Mutating an antibody Fv against a Rhodopirellula maiorica prenyltransferase beta subunit

The target, a geranylgeranyltransferase or farnesyltransferase beta subunit, or possibly one domain of it: MDHTATIEFLSEMQSDEGGMTANTRIPFADLLSTCTGLITLVDLDATSVVNVGAMQKYARMMQRSPGGFVGLSLDDTTDVEYTFYGIASLALCESVIQG

The starting Fv: VH: EVQLQESGPSLVKPSQTLSLTCSVTGDSSKYFAWSWIRKFPGNKLEYMGYIFNNGVSDYHPSLKSRISITRDTSKNQYYLQLNSVTTEDTATYYCASDNGDVWGAGTTVTVSS VL: DIVLTQSPATLSVTPGDSVSLSCRASQSINKNLHWYQQKSHESPRLLIKYASTLVSGIPSRFSGSGSGTDFTLSINSVETEDFGMYFCQQEYSALYTFGGGTKLEIK

The two are predicted to dock like this:
């Protein structure tokens, strides 16, 4: 399978917030897209096409003080699914950065 | 256009807490995070930590046990507290947008008896 | 921590000379490297983002190159306002680090 087009698509999904958007028409990053996009880049050995430090900050920003993560920056409601994506994103970012 | 200004004491005694304020004026709407950086005598820069607009913060591991970065959204101000200071904390302290676009003028703090 | 080593520590030049400043990272940081200038009695000013992207308003005599561990800031035909300190900074990790700096001074 040709991975070049997939990697190029993912490289364009990182927003100014640092997370990833679901596609070019959605202006907001979300934790699902961020986590799944990062997992895909790790699997394709292509994490160099995104700013992993910015993703780390984005995932950290989604964490709320009572615990749990939100899926969008404007969302106030934590849930279990987004908490998984947040923790996974942070763990993946740390793994990439540590080498 | 946005402007940053640091304020606080210029002299702090050892073992006390250093408290600084960063005041943000102008249109800050395009900035997501704010940071504190210090410059030691001898021109060495240290990134201390950051805070997002929603109040979530993180700190460099070497400072984590004694640093706090907080905010007051009603005043558009960000605060640095550094506990248990020693003479090695003597530096010029800057606040900046975390993307490095805008810096305050800096405030020099001397830690001395 | 990602350590950034800048060399030389001091570079003495005459206006009109062209110079290169080095920054070496302790691990690969891709292109996540920024360059700052700090003149005497001024705050740091961002010059170059992501190794090679010139910040708006910065003179075109400044340029950056490199990837991985080795990075270079170049100044083509140094002007008198260019003297001061130059720092590299990594954004590969969320908790940034700076290099030790290079002082550019008049010969």
């Amino acid at each position: 399978m040709d991975h070049t087009a997939t990697i190029e698509f993912l490289s364009e999904m990182q927003s100014d917030e640092g997370g990833m958007t679901a596609n070019t028409r959605i202006p907001f990053a979300d934790l699902l897209s961020t986590c799944t996009g990062l997992i895909t880049l790790v699997d394709l050995d292509a994490t160099s096409v995104v700013n992993v430090g910015a993703m780390q900050k984005y995932a950290r920003m989604m964490q709320r003080s009572p615990g749990g993560f939100v899926g969008l920056s404007l969302d106030d409601t934590t849930d279990v699914e987004y908490t998984f994506y947040g923790i996974a994103s942070l763990a993946l970012c740390e793994s990439v950065i540590q080498g | 256009e946005v402007q940053l200004q640091e304020s606080g004491p210029s002299l702090v005694k050892p073992s006390q807490t250093l408290s600084l304020t960063c005041s943000v004026t102008g249109d800050s709407s395009k900035y997501f995070a704010w940071s504190w950086i210090r410059k030691f005598p001898g021109n060495k820069l240290e990134y201390m930590g950051y805070i997002f607009n929603n109040g979530v913060s993180d700190y460099h591991p070497s400072l984590k046990s004694r640093i706090s970065i907080t905010r007051d959204t009603s005043k558009n101000q960000y605060y640095l507290q550094l506990n248990s200071v020693t003479t090695e904390d003597t530096a010029t302290y800057y606040c900046a947008s975390d993307n490095g676009d805008v810096w305050g003028a800096g405030t020099t703090v001397t830690v001395s008896s | 921590d990602i350590v950034l080593t800048q060399s030389p520590a001091t570079l003495s030049v005459t206006p009109g000379d062209s110079v290169s400043l080095s920054c070496r990272a302790s691990q690969s940081i891709n292109k996540n490297l920024h360059w700052y200038q700090q003149k005497s009695h001024e705050s740091p000013r961002l010059l170059i983002k992501y190794a090679s992207t010139l910040v708006s308003g910065i003179p075109s005599r400044f340029s950056g190159s490199g990837s991985g561990t080795d990075f270079t800031l170049s100044i083509n035909s140094v002007e008198t306002e260019d003297f001061g300190m130059y720092f590299c900074q990594q954004e590969y990790s969320a908790l940034y680090t700076f290099g030790g700096g290079t002082k550019l001074e008049i010969k």

The site centred on the target's largely helical stretch from Ser48 to Met61, plus Ile97 near its C-terminus. VL faced Asn51, Gly53 and Ile97, VH faced Arg60 and Met61, and both reached Lys57. Antibody residues below carry VH or VL and are numbered sequentially along each chain, not by Kabat; unlabelled residues are the target's.

All structures and binding outcomes here were computed, not measured. Each mutant was built on and compared with the baseline, the best design up to that point.

1. The first mutant had serine in place of VL Glu91, a CDR-L3 residue that hydrogen-bonded to Asn51. With this mutation, predicted binding weakened sharply, and no reliable complex emerged. Serine is much shorter and uncharged, so the starting interface may have depended on glutamate's reach to Asn51. The starting Fv stayed as the baseline.

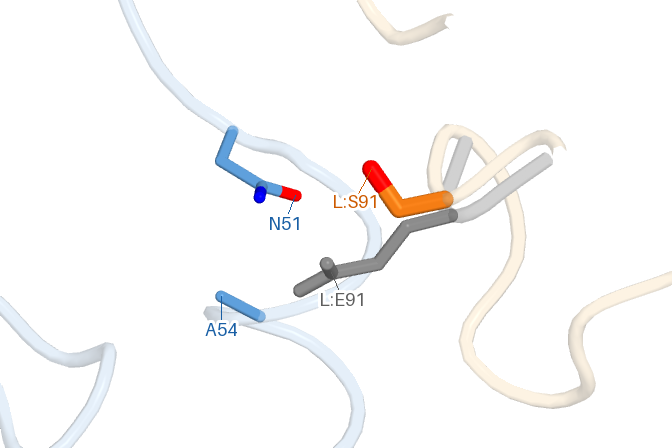
Serine in place of VL Glu91 near Asn51 and Ala54, with the old side chain gray, the new one orange and target residues blue. The close-ups each come from a single predicted structure, whose polar contacts are dashed; some don't hold up in repeat predictions, and the text doesn't count them.

2. This mutant combined isoleucine in place of VH Phe32 (CDR-H1), proline in place of VL Glu91 and asparagine in place of VL Ala94 (CDR-L3). The phenylalanine had rested on Glu17, the glutamate had bonded to Asn51, and the alanine had nestled against Gln56 and Lys57, bonding to both through its backbone. Given all three, the Fv was predicted to bind far worse, with no trustworthy placement. Proline could have distorted CDR-L3 and asparagine could have crowded the helix, but the effects were inseparable.

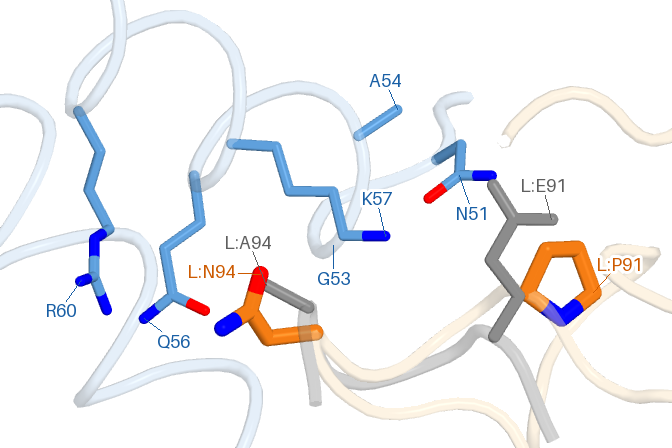
Asparagine in place of VL Ala94 and proline in place of VL Glu91, with Asn51, Gly53, Gln56 and Lys57.

3. Next came proline in place of VH Phe32, which touched Glu17, and phenylalanine in place of VL Tyr92, which lay against Ile97 and shared a main-chain hydrogen bond with Gly53. The pair seemed to leave predicted affinity higher, and it became the baseline. VH Pro32 made no lasting target contact, while VL Phe92 kept both of tyrosine's. A ring without a hydroxyl may suit nonpolar Ile97, though either mutation could have produced the gain.

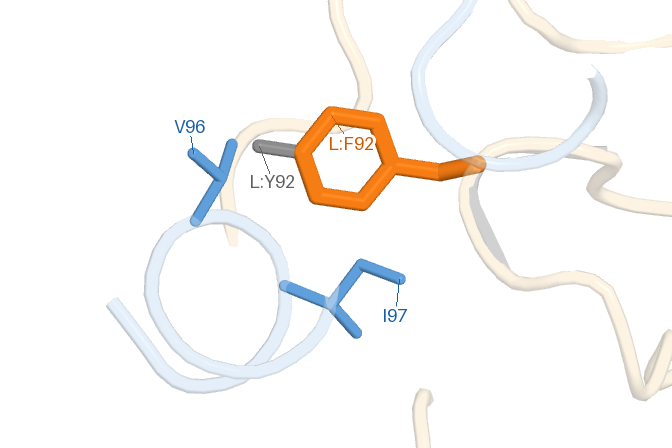
Phenylalanine in place of VL Tyr92, beside Val96 and Ile97.

4. Lysine in place of VL Phe92 exchanged the ring touching Ile97 for a flexible, charged chain. With it, modelled binding weakened, and the mutant was dropped. The main-chain bond to Gly53 survived, and VH Asp58 gained packing against Arg60, but the Ile97 packing vanished, as did the bond from VL Gln27 to that residue's backbone. A charge was probably a poor partner for this greasy patch.

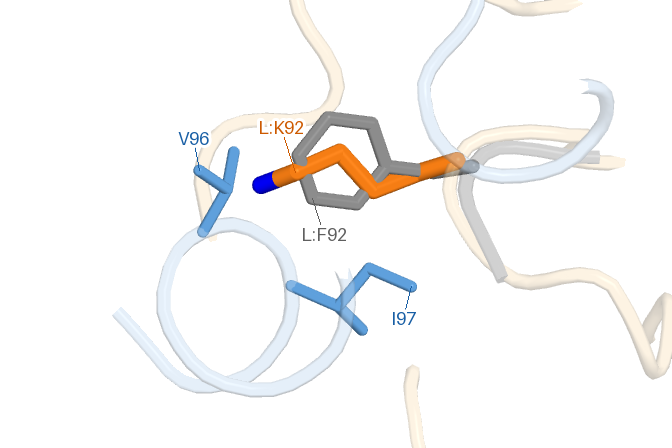
Lysine in place of VL Phe92, beside Val96 and Ile97.

5. Here there was tyrosine in place of VH Phe52, a CDR-H2 residue lying against Lys57 and Met61, and leucine in place of VL Phe92, the partner of Gly53 and Ile97. An Fv carrying both was expected to bind far worse, and the baseline stood. No dependable pose was found. The added hydroxyl may have lacked room near Met61, but this mutant alone could not assign blame.

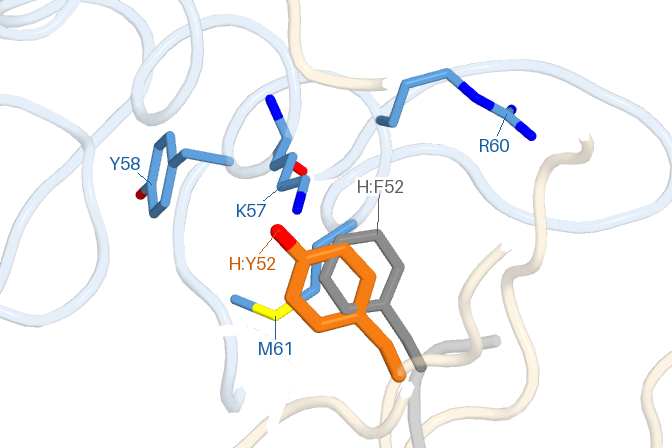
Tyrosine in place of VH Phe52, with Lys57, Tyr58, Arg60 and Met61.

6. Leucine in place of VL Phe92 was then tried alone, again at the contact with Gly53 and Ile97. It appeared to leave computed affinity lower and was not kept. Both contacts persisted, so hydrophobicity alone was apparently insufficient; a flat ring may cover the patch better. This milder loss also suggested that VH Tyr52 had contributed to the previous collapse.

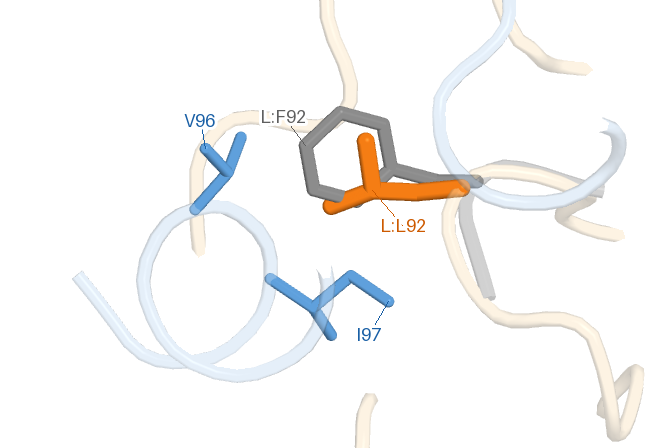
Leucine in place of VL Phe92, beside Val96 and Ile97.

7. This mutant had asparagine in place of VH Val56, which leaned on Arg60 from CDR-H2. With the amide there, predicted binding held steady, and so did the baseline. Asparagine hydrogen-bonded to the backbones of Arg60 and Gln63. Those bonds perhaps only repaid the lost packing and the cost of stripping water from polar groups.

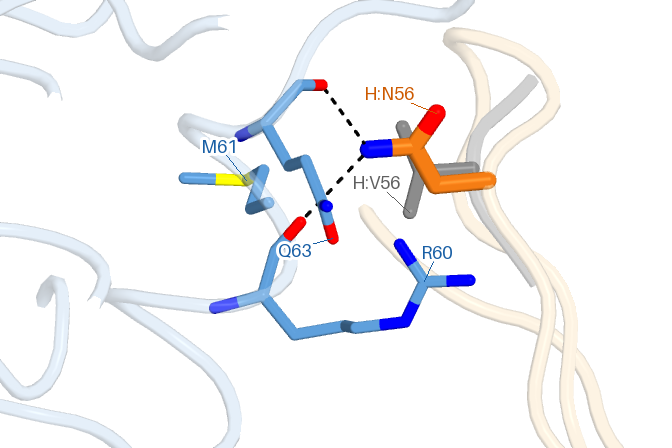
Asparagine in place of VH Val56, with Arg60, Met61 and Gln63.

8. Phenylalanine in place of VL Tyr50, which only grazed Asn51 from CDR-L2, was paired with tyrosine in place of VL Glu91, which hydrogen-bonded to it. Given these, the Fv was predicted to bind far worse and was discarded. It had no convincing bound arrangement. Reshaping two of Asn51's neighbours, one with a bulky ring, may have spoiled its polar surroundings.

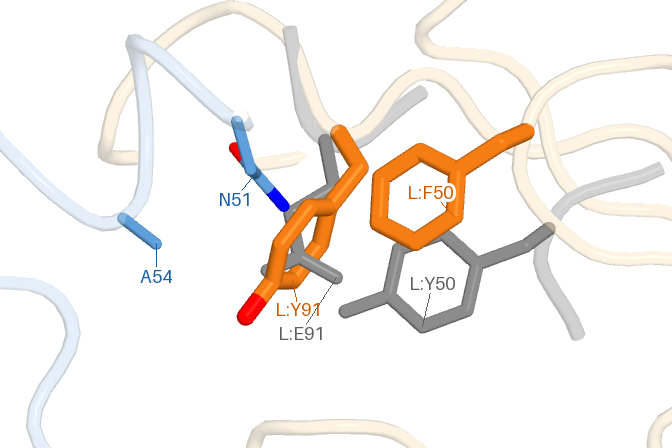
Tyrosine in place of VL Glu91 and phenylalanine in place of VL Tyr50, near Asn51 and Ala54.

9. Three aromatics changed together: isoleucine in place of VH Tyr50 (CDR-H2), leucine in place of VH Phe52 and methionine in place of VL Tyr96 (CDR-L3). All had pressed against Lys57, with VH Phe52 also touching Met61 and VL Tyr96 hydrogen-bonding to the lysine. The set seemed to leave predicted affinity much lower, with no reliable pose, and was rejected. Removing so much of the wall around Lys57 at once was plausibly the cause.

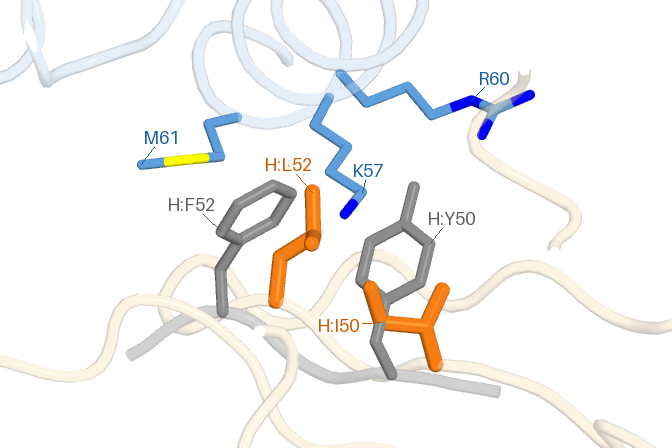
Leucine in place of VH Phe52 and isoleucine in place of VH Tyr50, with Lys57, Arg60 and Met61.

10. Tyrosine in place of VL Asn30 enlarged a CDR-L1 residue that touched Ser48. With it, modelled binding was essentially unchanged, and the baseline remained. The ring packed against Thr47 and Ser48, and there was a new hydrogen bond to Thr47. Extra contact at this probably exposed edge seemed to be worth little.

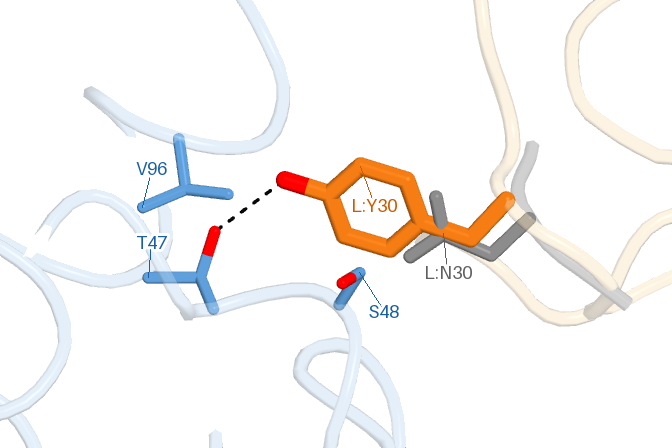
Tyrosine in place of VL Asn30, with Thr47, Ser48 and Val96.

11. This mutant had aspartate in place of VH Tyr50, which packed against Lys57, and glutamate in place of VH Asp98, its salt-bridge partner in CDR-H3. Given both, the Fv was expected to bind no differently, so neither was adopted. Both acids formed salt bridges with Lys57, but the lysine lost its hydrogen bonds to VL Ala94 and VL Tyr96. On Arg60, packing shifted from VH Val56 to VH Asp58. The added charge apparently just traded one set of partners for another.

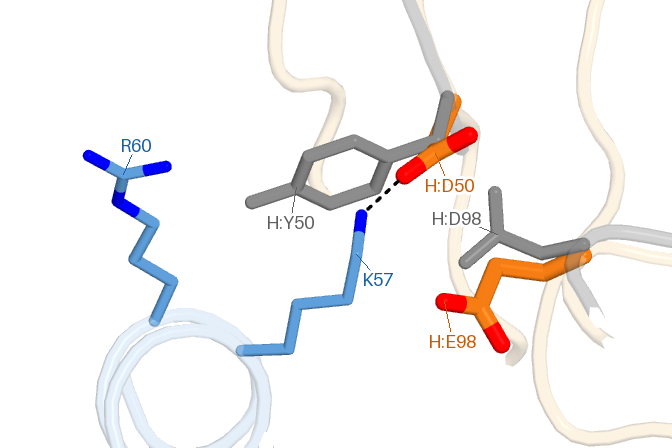
Aspartate in place of VH Tyr50 and glutamate in place of VH Asp98, with Lys57 and Arg60.

12. Leucine in place of VH Phe52, the ring against Lys57 and Met61, was tested by itself. It appeared to leave predicted affinity higher and became the baseline. Leucine kept both contacts and added Arg60. VH Tyr50 gained a hydrogen bond to Arg60, and VH Asn54 bonded to that residue's backbone and packed against Met61, although VH Tyr47 lost its bond to Lys57. The smaller side chain probably let CDR-H2 settle closer. Mutant 9 had therefore likely suffered from its other mutations or their combination.

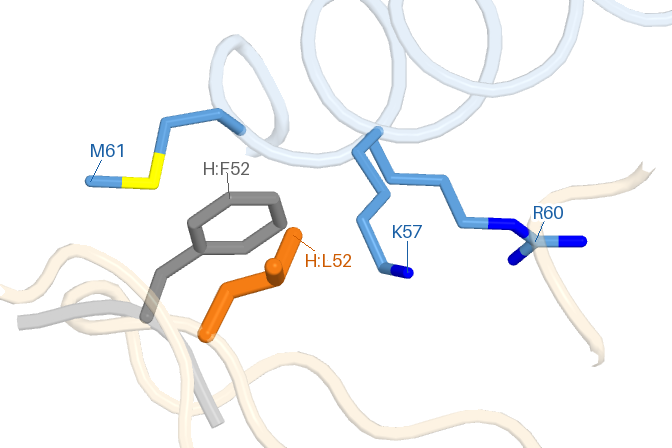
Leucine in place of VH Phe52, with Lys57, Arg60 and Met61.

13. Asparagine in place of VL Ala94 returned alone, at the position tucked against Gln56 and Lys57. With it, computed binding weakened greatly, and the mutant was set aside. Its packing and backbone bonds to both residues remained, while VH Leu52 lost touch with Lys57. That hardly explained so large a drop, though a bigger polar group may have strained a tight spot.

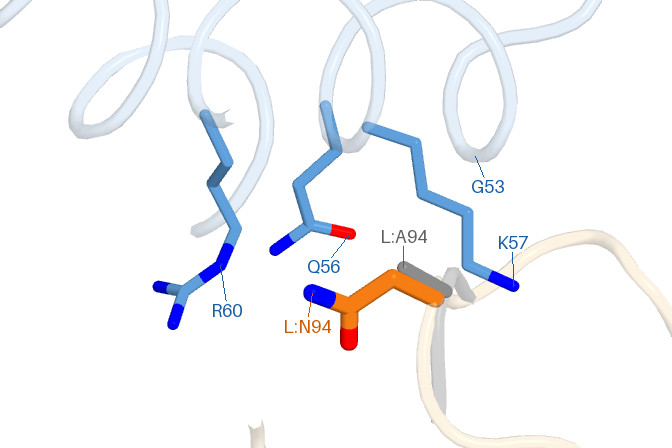
Asparagine in place of VL Ala94, with Gly53, Gln56, Lys57 and Arg60.

14. Methionine in place of VH Leu52 altered the residue spanning Lys57, Arg60 and Met61. Given methionine, the Fv was predicted to bind worse, so leucine stayed. The same three residues were touched, leaving no obvious explanation. Perhaps a compact, branched side chain fitted more snugly than a long, flexible one.

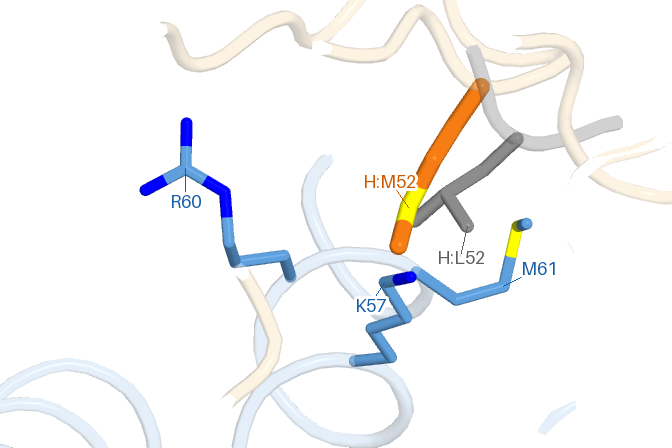
Methionine in place of VH Leu52, with Lys57, Arg60 and Met61.

15. This CDR-H2 mutant had serine in place of VH Val56, by now resting on Gln63, and serine in place of VH Asp58, which packed against Arg60 and formed a salt bridge with it. The pair seemed to leave modelled affinity lower and was not retained. VH Ser56 had no persistent contact, and VH Ser58 only brushed Arg60. Losing the salt bridge was a likely cause, though it was not tested separately.

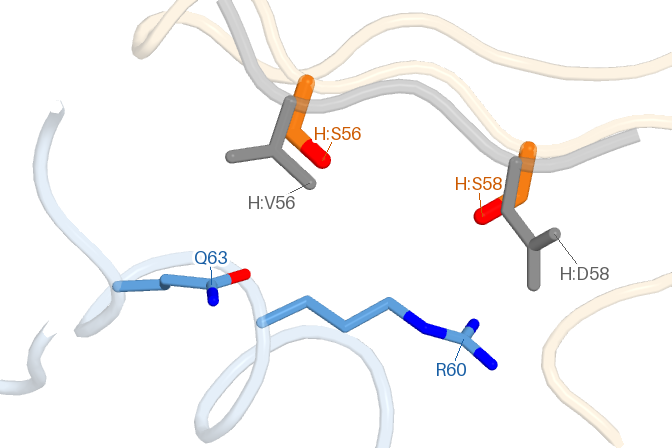
Serine in place of both VH Asp58 and VH Val56, with Arg60 and Gln63.

16. Glycine in place of VL Gln27 removed a CDR-L1 side chain that hydrogen-bonded to the backbone of Ile97. With glycine, predicted binding held steady, and the baseline was unchanged. The position no longer made a stable contact, suggesting that this peripheral bond was worth little more than a bond to water.

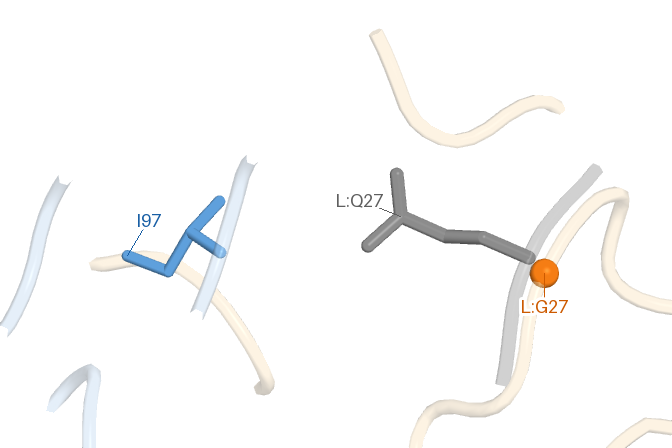
Glycine in place of VL Gln27, near Ile97.

17. Glutamate in place of VL Tyr96 put an acid where tyrosine had hydrogen-bonded to Lys57. Given this mutation, the Fv was expected to bind worse, and tyrosine was kept. A salt bridge to Lys57 did form. However, the lysine already had VH Asp98, and burying another charge while giving up a ring probably cost more than it returned.

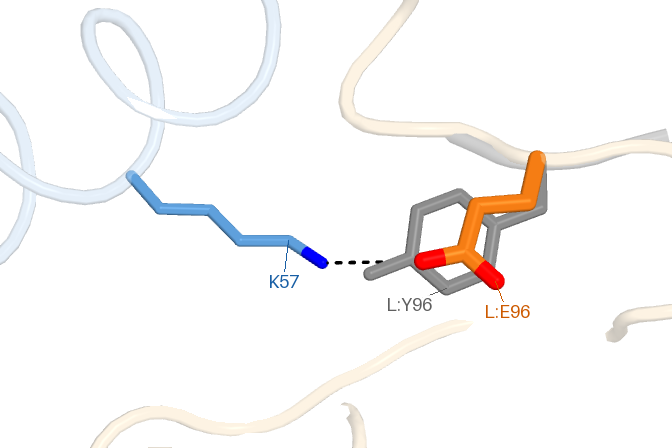
Glutamate in place of VL Tyr96, beside Lys57.

18. This mutant combined asparagine in place of VH Val56, leucine in place of VH Gly100 (CDR-H3) and serine in place of VL Glu91. The valine had touched Gln63, the glycine had no steady target contact, and the glutamate by now only skimmed Asn51 and Gly53. Together they appeared to leave predicted affinity higher, making a new baseline. VH Asn56 bonded to the backbones of Arg60 and Gln63, VL Ser91 bonded to Asn51 through its own backbone, and VH Leu100 stayed off the target. VL Gln27 and VL Phe92 gained bonds to the backbones of Val96 and Val52 respectively, while VL Asn30 stopped packing on Ser48. No single mutation could be credited. The contrast with mutant 1 may reflect glutamate having already lost its bond to Asn51.

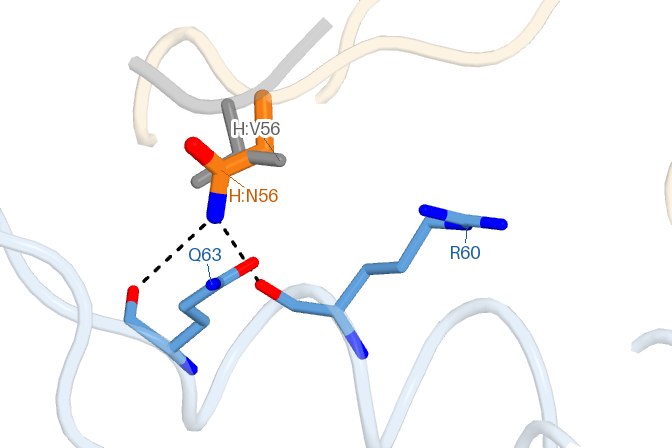
Asparagine in place of VH Val56, with Arg60 and Gln63.

Mutant 18 was the best overall, with a confidently modelled interface and far better predicted binding than the start. It carried VH Pro32, VH Leu52, VH Asn56, VH Leu100, VL Ser91 and VL Phe92.

Its sequence: VH: EVQLQESGPSLVKPSQTLSLTCSVTGDSSKYPAWSWIRKFPGNKLEYMGYILNNGNSDYHPSLKSRISITRDTSKNQYYLQLNSVTTEDTATYYCASDNLDVWGAGTTVTVSS VL: DIVLTQSPATLSVTPGDSVSLSCRASQSINKNLHWYQQKSHESPRLLIKYASTLVSGIPSRFSGSGSGTDFTLSINSVETEDFGMYFCQQSFSALYTFGGGTKLEIK

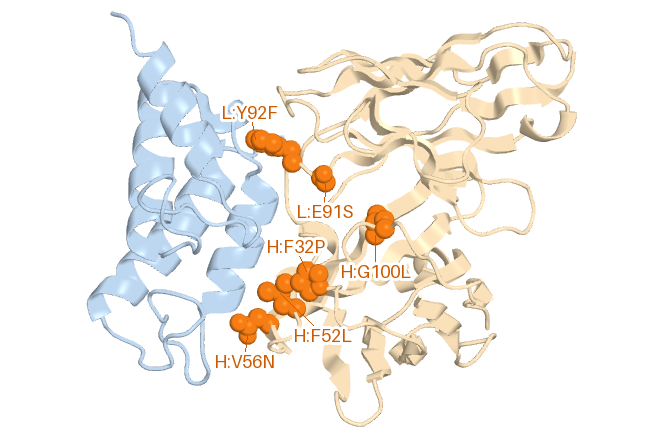
The final complex, with the target pale blue, the Fv pale orange and side chains differing from the start as orange spheres.

For this target, the predictions favored surrounding Lys57 with one acid, VH Asp98, plus VH Tyr50 and VL Tyr96; extra acids there were neutral or harmful. Along Arg60 and Met61, they favored compact leucine at VH 52 over phenylalanine or methionine, an acid at VH 58, and amides at VH 54 and VH 56 bonding to the target backbone, although the VH 56 amide gave no gain alone.

In CDR-L3, they favored an aromatic ring at VL 92 for the nonpolar patch around Val52, Val96 and Ile97, and small alanine at VL 94 against the helix. Asn51 kept hydrogen-bond partners in VL Asn32 and VL 91, but the suitable side chain at VL 91 depended on the rest of the design. The rim positions VL 27 and VL 30 mattered little in the mutants tried. The predictions argued against lysine or leucine at VL 92, asparagine at VL 94, stripping the rings around Lys57 all at once, and assuming that another hydrogen bond or salt bridge must help.